Student: The target is the biosynthetic L-threonine dehydratase IlvA from the Terrabacteria group, possibly just one domain of it: MLDLGGNNDVSRYGEILERSLVHLGLKHYFLVDFPQEPGALRRFLDQVLGPNDDITLFEYVKRNNRETGEALVGIELGSAAELDGLLARMRATDLHIEVLEPGSPAYRYLL

The starting nanobody is: EVQLLESGGGEVQPGGSLRLSCAASGFTVSSYHMSWYRQAPGKQREWVSTIYKIGIIEYAESVKGRFTISRDNAKNTLYLQMSSLRAEDTAVYYCAADKRVYSDYDAADYWGQGTLVTVKP

Computed backbone of the complex, before any changes:
């Protein structure tokens, strides 16, 4: 099980900058079903991030008081051109990953 | 210049507790992914725990529920609180810092010198 350190809520102070980064294609959000095993996040990031990308958000999603392994993951890219590579590396994982498009119901509900 | 200085190691009885510290200089601990590793005699270094810069924490299965990683940004220090210690926890413990997540668990941008933890049989 992944353990949340509790600092994710400070992102609200950067909300204006975050919207600009999303508009520029530099910030993207995903729902990822993680296995309930140690180091799952580390292995995921190792596989999908390019050298100029990094994680910017991680929130464990619960449904009806049940942990599902599902997490909301935010990733910032070094440039917008790196998105296709990121998505290809995600598809190469054996994880179930949903891309949260801006304007989608899931995006608005979760973000 | 980046430096990591571990302290807090020592001898302890089985079931005992220790807190390891890693004082960082040359960077802010909250700007890096910070990790603990350990190396027992005759074994390869193994990952123990990571606190990512955004505050997410992961533990190796062998220590989950017994060890707690934390950081104090005001003191620029990483900690590892170890409880319910066992003989197999005997090792040199290393602090490590990474600017971003790397593909290789045994590679880090910066390493400390290590601090020895001995759990008496």
């Amino acid at each position: 099980m992944l353990d949340l350190g509790g600092n994710n809520d400070v992102s609200r102070y950067g909300e204006i900058l975050e919207r600009s980064l999303v508009h520029l294609g530099l910030k993207h959000y995903f729902l990822v079903d993680f296995p309930q095993e140690p180091g799952a996040l580390r292995r995921f990031l190792d596989q999908v991030l390019g050298p100029n990308d990094d994680i910017t958000l991680f929130e464990y999603v619960k449904r009806n008081n049940r942990e599902t392994g599902e997490a909301l993951v935010g990733i910032e890219l070094g440039s917008a051109a790196e998105l296709d590579g990121l998505l290809a590396r995600m598809r190469a994982t054996d994880l179930h990953i949903e891309v949260l498009e801006p304007g989608s119901p899931a995006y608005r509900y979760l973000l | 210049e980046v430096q990591l200085l571990e302290s807090g190691g020592g001898e302890v009885q089985p079931g005992g507790s220790l807190r390891l510290s890693c004082a960082a200089s040359g960077f802010t601990v909250s700007s890096y992914h910070m990790s603990w590793y350990r190396q027992a005699p005759g074994k390869q270094r193994e990952w123990v725990s990571t606190i990512y810069k955004i505050g997410i924490i992961e533990y190796a299965e062998s220590v989950k529920g017994r060890f707690t990683i934390s950081r104090d940004n005001a003191k620029n220090t990483l900690y590892l609180q170890m409880s319910s210690l066992r003989a197999e926890d005997t090792a040199v413990y290393y602090c490590a810092a990474d600017k971003r997540v790397y593909s290789d668990y045994d590679a880090a941008d910066y390493w400390g010198q290590g601090t020895l933890v001995t759990v008496k049989p």

Where do they meet?

Tutor: Numbering each chain sequentially, the site spans target P38 to F58: a helix carrying L41, R42, L45 and D46, a loop around P51, and a strand from D54 to F58. The binder's CDR2 meets the strand and the start of the helix, while CDR3 reaches the helix's far end and the loop. None of these binders has been made or assayed; structures and outcomes alike are computed.

Student: The first trial is Y102S, in the binder's CDR3. What happens?

Tutor: Predicted affinity falls relative to the parent, meaning the best design so far. Y102 only grazes target D46, and the variant cannot be placed reliably, so the contacts don't explain the loss.

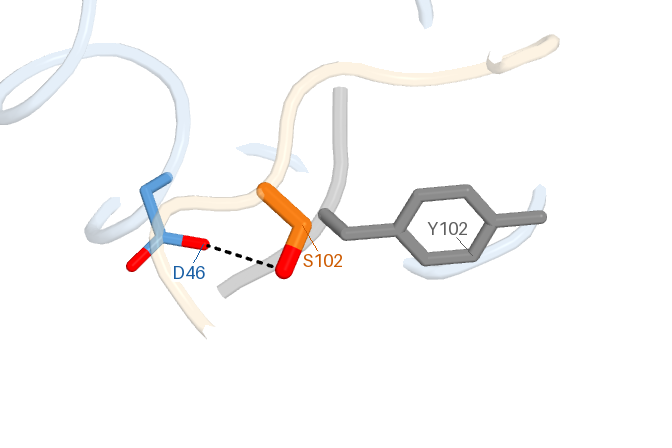
Y102S beside target D46, with the old side chain gray, the new one orange and the target blue. Here and below, any dashes link polar atoms that lie close in one sampled model; a bond that most other predictions lack is treated as absent in the text.

Student: And R100V, in the same loop?

Tutor: It is predicted to bind worse. Binder R100 rests against target P51. A short, branched valine may not suit that polar loop, though its position is uncertain.

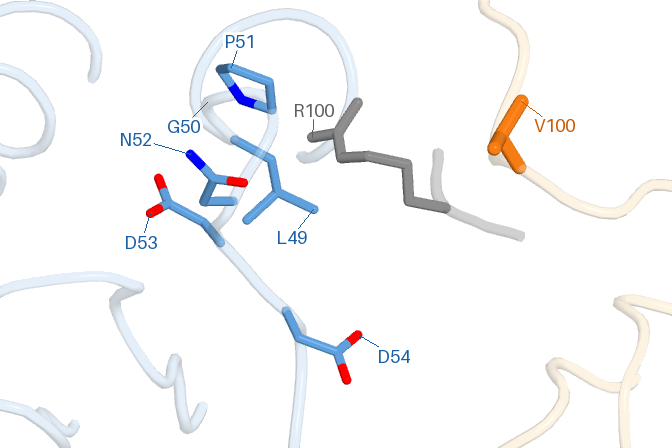
R100V with target residues L49 to D54.

Student: What about G55N/R100H/Y105V, across CDR2 and CDR3?

Tutor: The modelled interface deteriorates. In the parent, G55 makes no steady contact, R100 meets target P51, and Y105 brushes target R42. With simultaneous replacements and no dependable pose, none can be singled out.

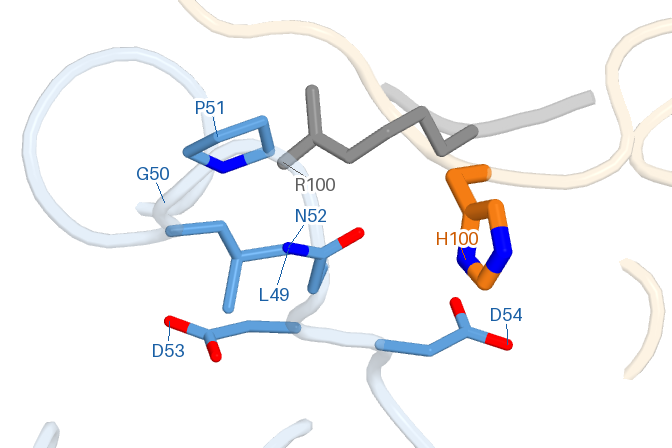
R100H with target residues L49 to D54.

Student: How does Y105R fare?

Tutor: It is expected to hurt. The binder's tyrosine lies near target R42, so an arginine could bring like charges together. That is an inference, as the new contacts are unresolved.

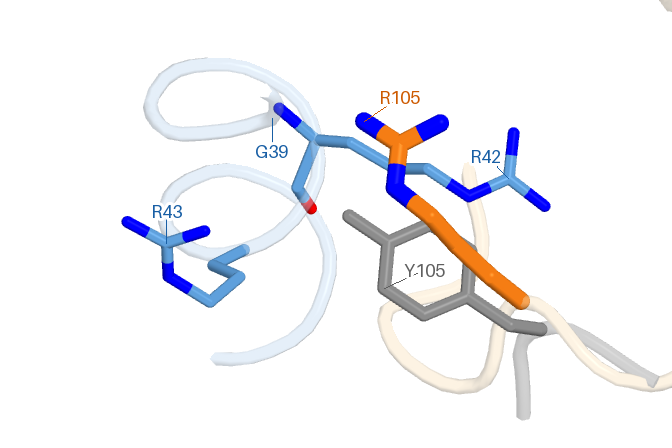
Y105R laid onto the parent's pose, with target G39, R42 and R43.

Student: And I54N, in CDR2?

Tutor: Predicted affinity decreases. Binder I54 lies along the target strand, against I55, T56, L57 and F58. Asparagine is similar in size but polar, so it probably gives up that hydrophobic packing.

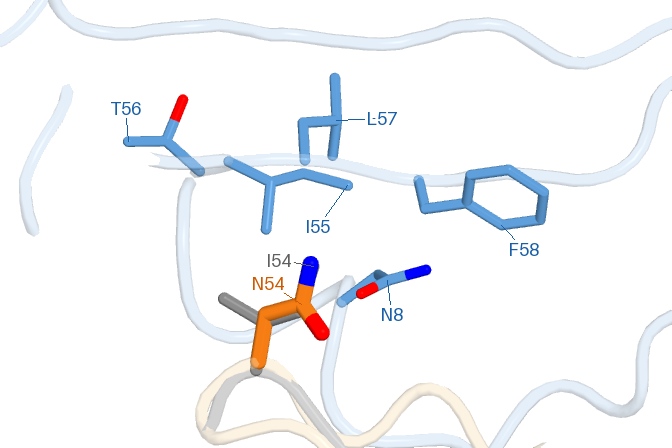
I54N laid onto the parent's pose, with target N8 and I55 to F58.

Student: What does I56V/Y59W/Y102S do?

Tutor: Predicted affinity rises, and this becomes the parent. In CDR2, V56 keeps the packing against target F58, while W59 only skims P38. In CDR3, S102 makes a backbone hydrogen bond to target R42, and elsewhere binder Y52 stops packing against that arginine. Y102S alone is unfavorable, so either its effect depends on its companions or they outweigh it.

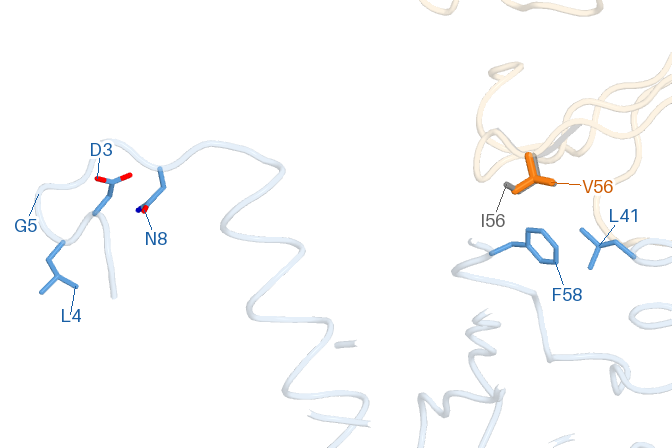
I56V with target residues including L41 and F58.

Student: On that parent, what about Y52D/E58D/Y105V?

Tutor: It is predicted to bind far worse, with no trustworthy pose. The parent's Y52 covers target L41 and L45 and hydrogen-bonds to the R42 backbone, E58 bonds to the backbone of G39 through R42, and Y105 leans on R42. Putting a charge against two leucines is plausibly costly, but this trial doesn't separate the replacements.

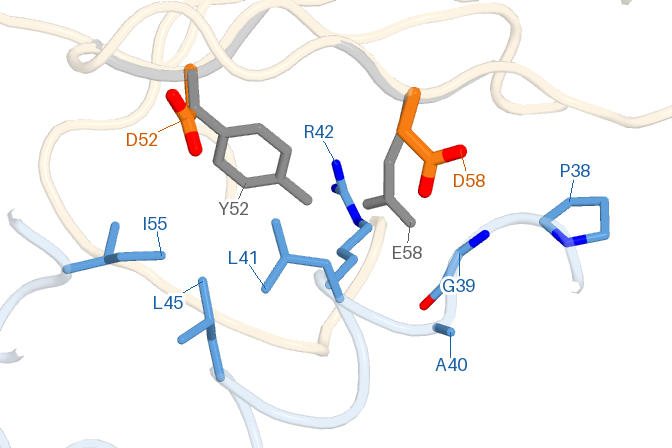
E58D and Y52D laid onto the parent's pose, with target P38 to R42, L45 and I55.

Student: And Y105W?

Tutor: Predicted affinity is about unchanged, and the parent stays. Tryptophan touches target R42 more lightly than tyrosine does, suggesting that close packing there is dispensable and another aromatic ring is acceptable.

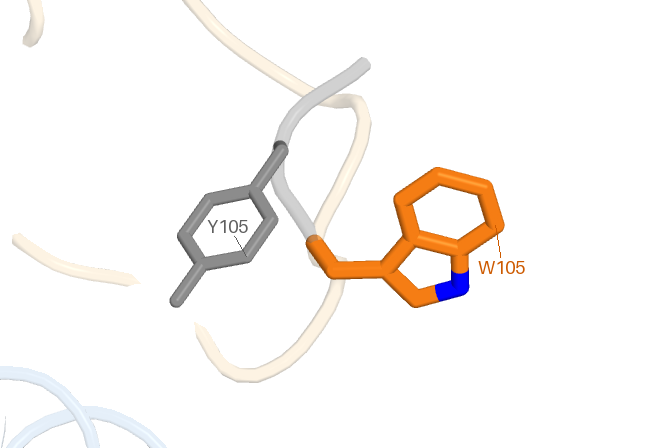
Y105W, with the parent laid onto the variant's pose.

Student: What follows from R100M?

Tutor: Predicted affinity falls. In this parent, R100 hydrogen-bonds to the backbone of target G50 and D53 besides resting on P51. Methionine is long but lacks polar nitrogens, so length alone appears insufficient.

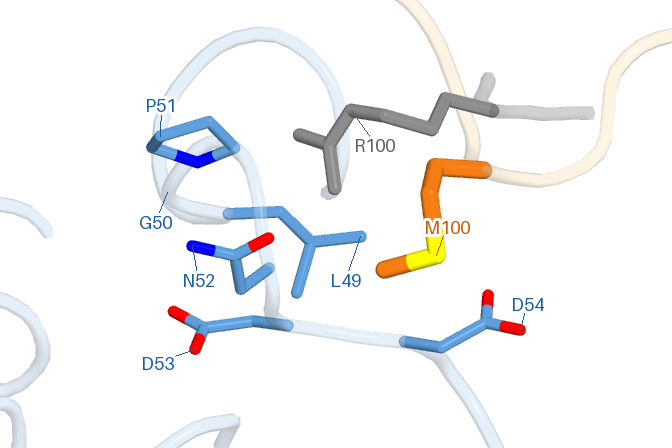
R100M with target residues L49 to D54.

Student: How about H33N/V56A/R100L, one in each CDR?

Tutor: The modelled interface deteriorates sharply, leaving no clear pose. Binder H33 has only faint contact with target D54 and I55. Alanine would offer target F58 less surface, and leucine cannot make arginine's side-chain hydrogen bonds, but each one's share is unknown.

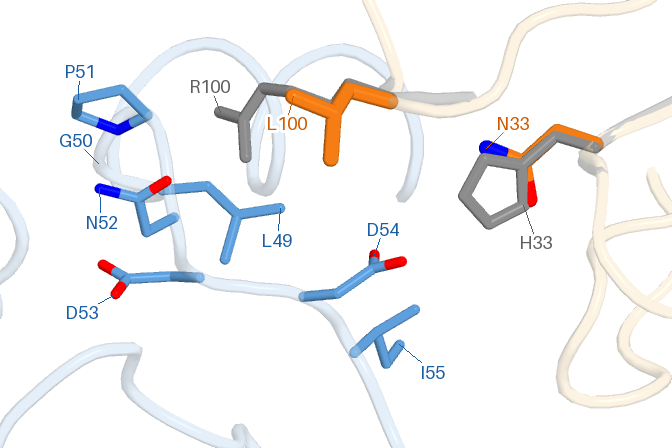
R100L and H33N laid onto the parent's pose, with target L49 to I55.

Student: And H33L/R100N/S102Y?

Tutor: Predicted affinity decreases greatly. These replacements put a nonpolar group near target D54, shorten the side chain reaching the P51 loop, and restore a bulky ring where binder S102 bonds to target R42. Any of them could contribute.

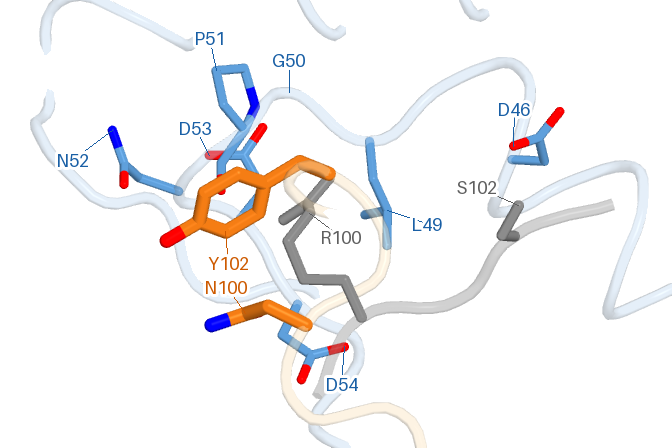
R100N and S102Y laid onto the parent's pose, with target D46 and L49 to D54.

Student: What about S35T, in CDR1?

Tutor: It is expected to help, and it is carried forward. Binder S35 scarcely reaches target R42, and T35 has no consistent target contact, so the contacts don't account for the gain.

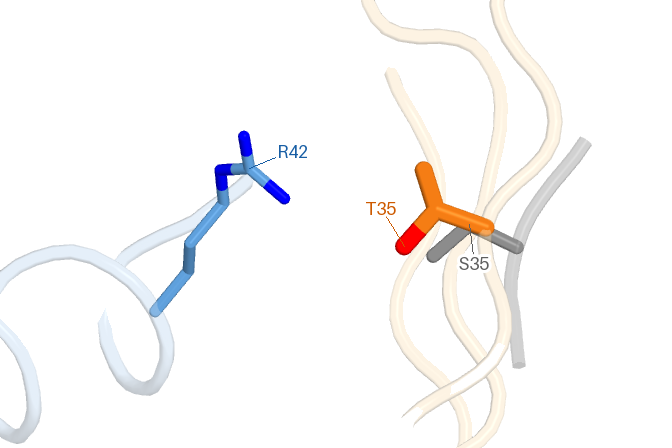
S35T with target R42.

Student: How does R100K compare?

Tutor: It is predicted to bind about as well, so R100 stays. Arginine bonds to the backbone of target G50 and P51, whereas lysine bonds to that of L49 and lies against L49 and G50. Binder S102 also regains its bond to target R42, while Y105 loses its packing there. Another flexible, positive side chain seems able to serve this loop.

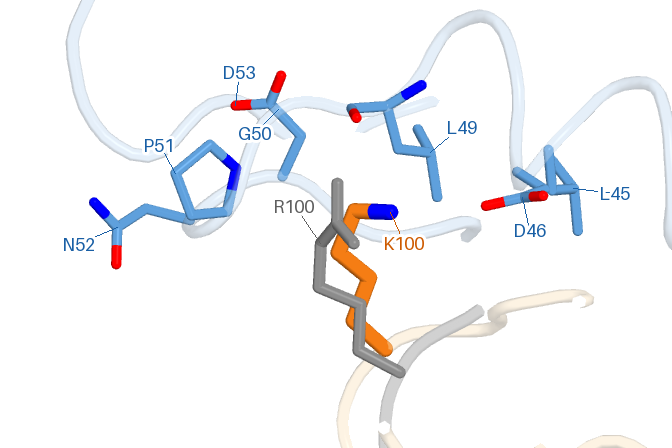
R100K with target L45, D46 and L49 to D53.

Student: And W59V/R100Y/S103Y?

Tutor: Predicted affinity drops steeply. The parent's W59 lightly touches target P38 and G39, R100 holds the loop, and S103 makes a backbone hydrogen bond to D46. Two new rings might crowd CDR3, but there is no reliable pose to confirm that.

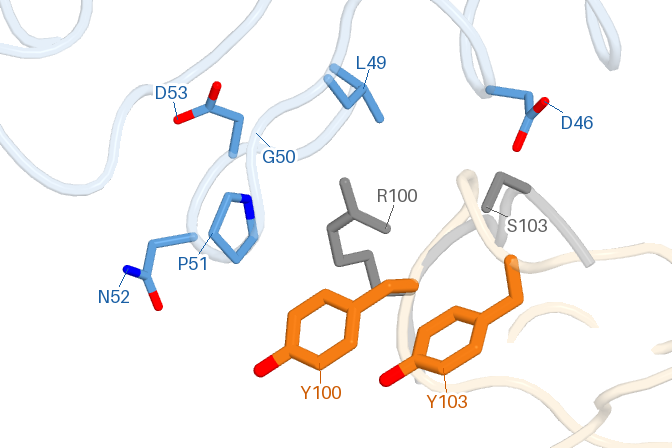
R100Y and S103Y laid onto the parent's pose, with target D46 and L49 to D53.

Student: What does Y52A/R100E/Y105G give?

Tutor: It is expected to hurt badly. It removes the rings lying against target L41, L45 and R42, and offers the loop's backbone oxygens an acid in place of a hydrogen-bond donor. All are plausible costs, with none isolated.

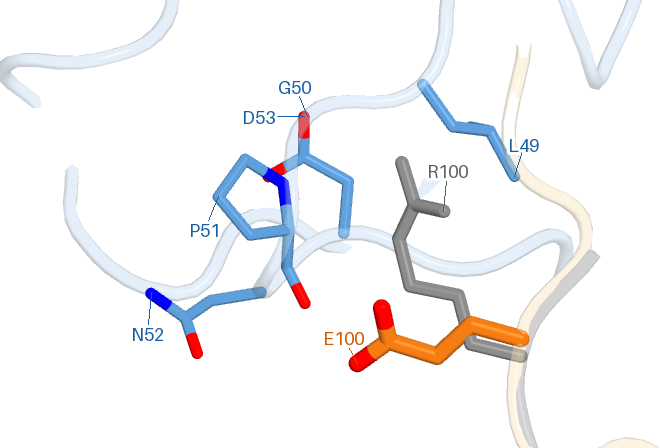
R100E laid onto the parent's pose, with target L49 to D53.

Student: And K53R, in CDR2?

Tutor: It is predicted to bind much worse. Binder K53 forms a salt bridge with target D54. Arginine keeps the charge, yet the variant finds no convincing pose. Perhaps its larger, flat tip doesn't fit where lysine's amine does.

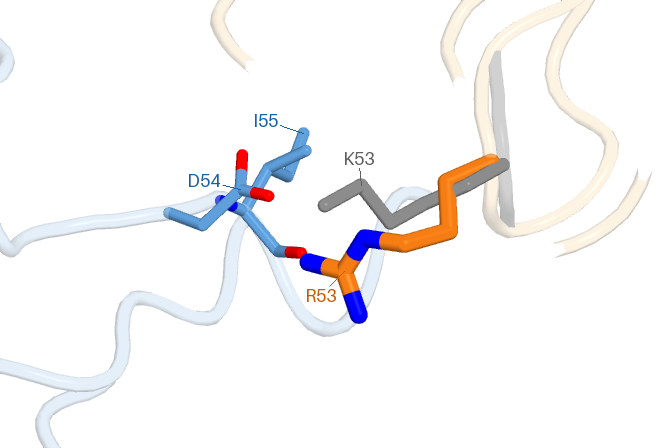
K53R laid onto the parent's pose, with target D54 and I55.

Student: What about E58D by itself?

Tutor: Predicted affinity increases, making this the parent. Like glutamate, aspartate hydrogen-bonds to the backbone of target G39 through R42. An acid suits the start of a helix, where backbone NH groups lack partners. The shorter side chain may draw CDR2 closer: binder V56 now also meets target L41, and W59 rests on P38 and forms a backbone-to-backbone hydrogen bond with G39. The hydrogen bonds from binder Y52 and S103 are lost, as is Y105's packing. So a replacement from a poorly ranked combination can be favorable alone.

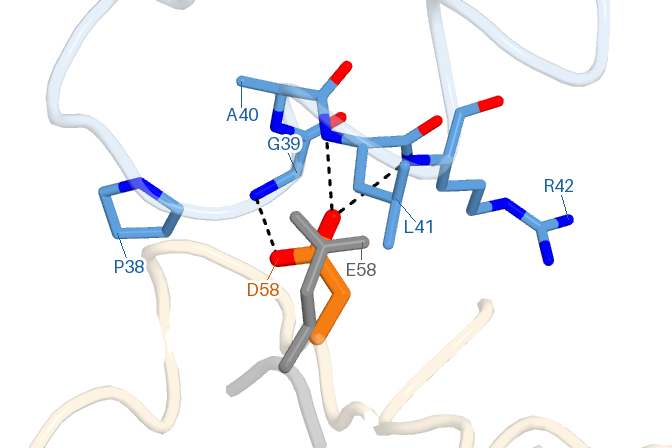
E58D with target residues P38 to R42.

Student: And R100H by itself?

Tutor: Predicted affinity holds roughly steady, and the parent is kept. R100 now lies against target N52 and bonds to its backbone. Histidine keeps only the packing, so that bond seems dispensable in this parent.

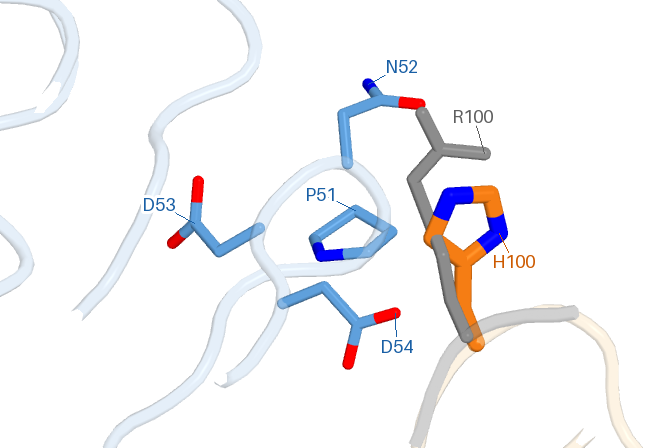
R100H with target residues P51 to D54.

Student: How does Y52H/I54E/D58Y fare?

Tutor: The modelled interface deteriorates severely, and the pose is uncertain. A smaller, polar ring would face target L41 and L45, a charge would replace the packing along the strand, and the helix would lose its capping acid. Their separate costs cannot be told apart.

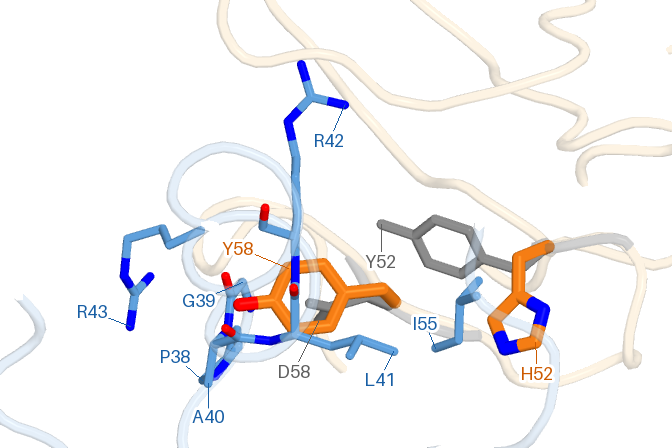
D58Y and Y52H laid onto the parent's pose, with target P38 to R43 and I55.

Student: Which design ranks best overall?

Tutor: The one carrying S35T/I56V/E58D/Y59W/Y102S: EVQLLESGGGEVQPGGSLRLSCAASGFTVSSYHMTWYRQAPGKQREWVSTIYKIGVIDWAESVKGRFTISRDNAKNTLYLQMSSLRAEDTAVYYCAADKRVSSDYDAADYWGQGTLVTVKP

It is predicted to bind far better than the start, with moderate confidence in its modelled interface.

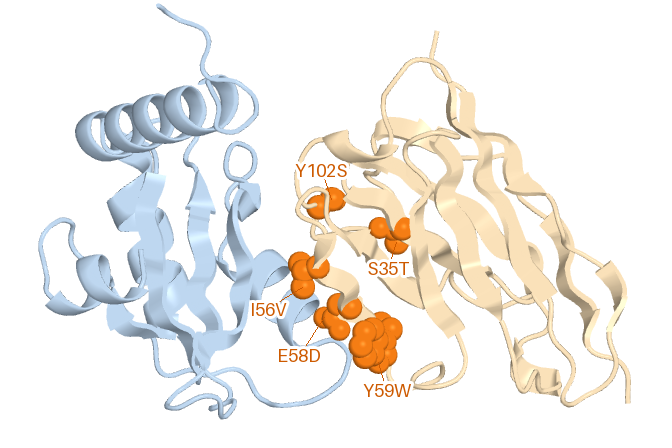
The final complex, with the target pale blue, the binder pale orange and side chains that differ from the start as orange spheres.

Student: What does this target want from a binder?

Tutor: The predictions favor an interface carried by CDR2. That means an acid at binder position 58, preferably aspartate, capping the target helix; lysine at 53 pairing with target D54; and hydrophobic I54 along the strand. V56 covers target L41 and F58, Y52 covers L41 and L45, and W59 meets P38, though these positions vary only in combinations. T35 is favored without a steady contact.

In CDR3, the predictions favor arginine at 100 facing the target loop, with lysine or histidine comparable in the parents where each is tried alone. Position 105 accepts tyrosine or tryptophan, and S102 is supported only alongside V56 and W59. They argue against nonpolar valine or methionine at 100, a polar residue at 54, and arginine at either 53 or 105.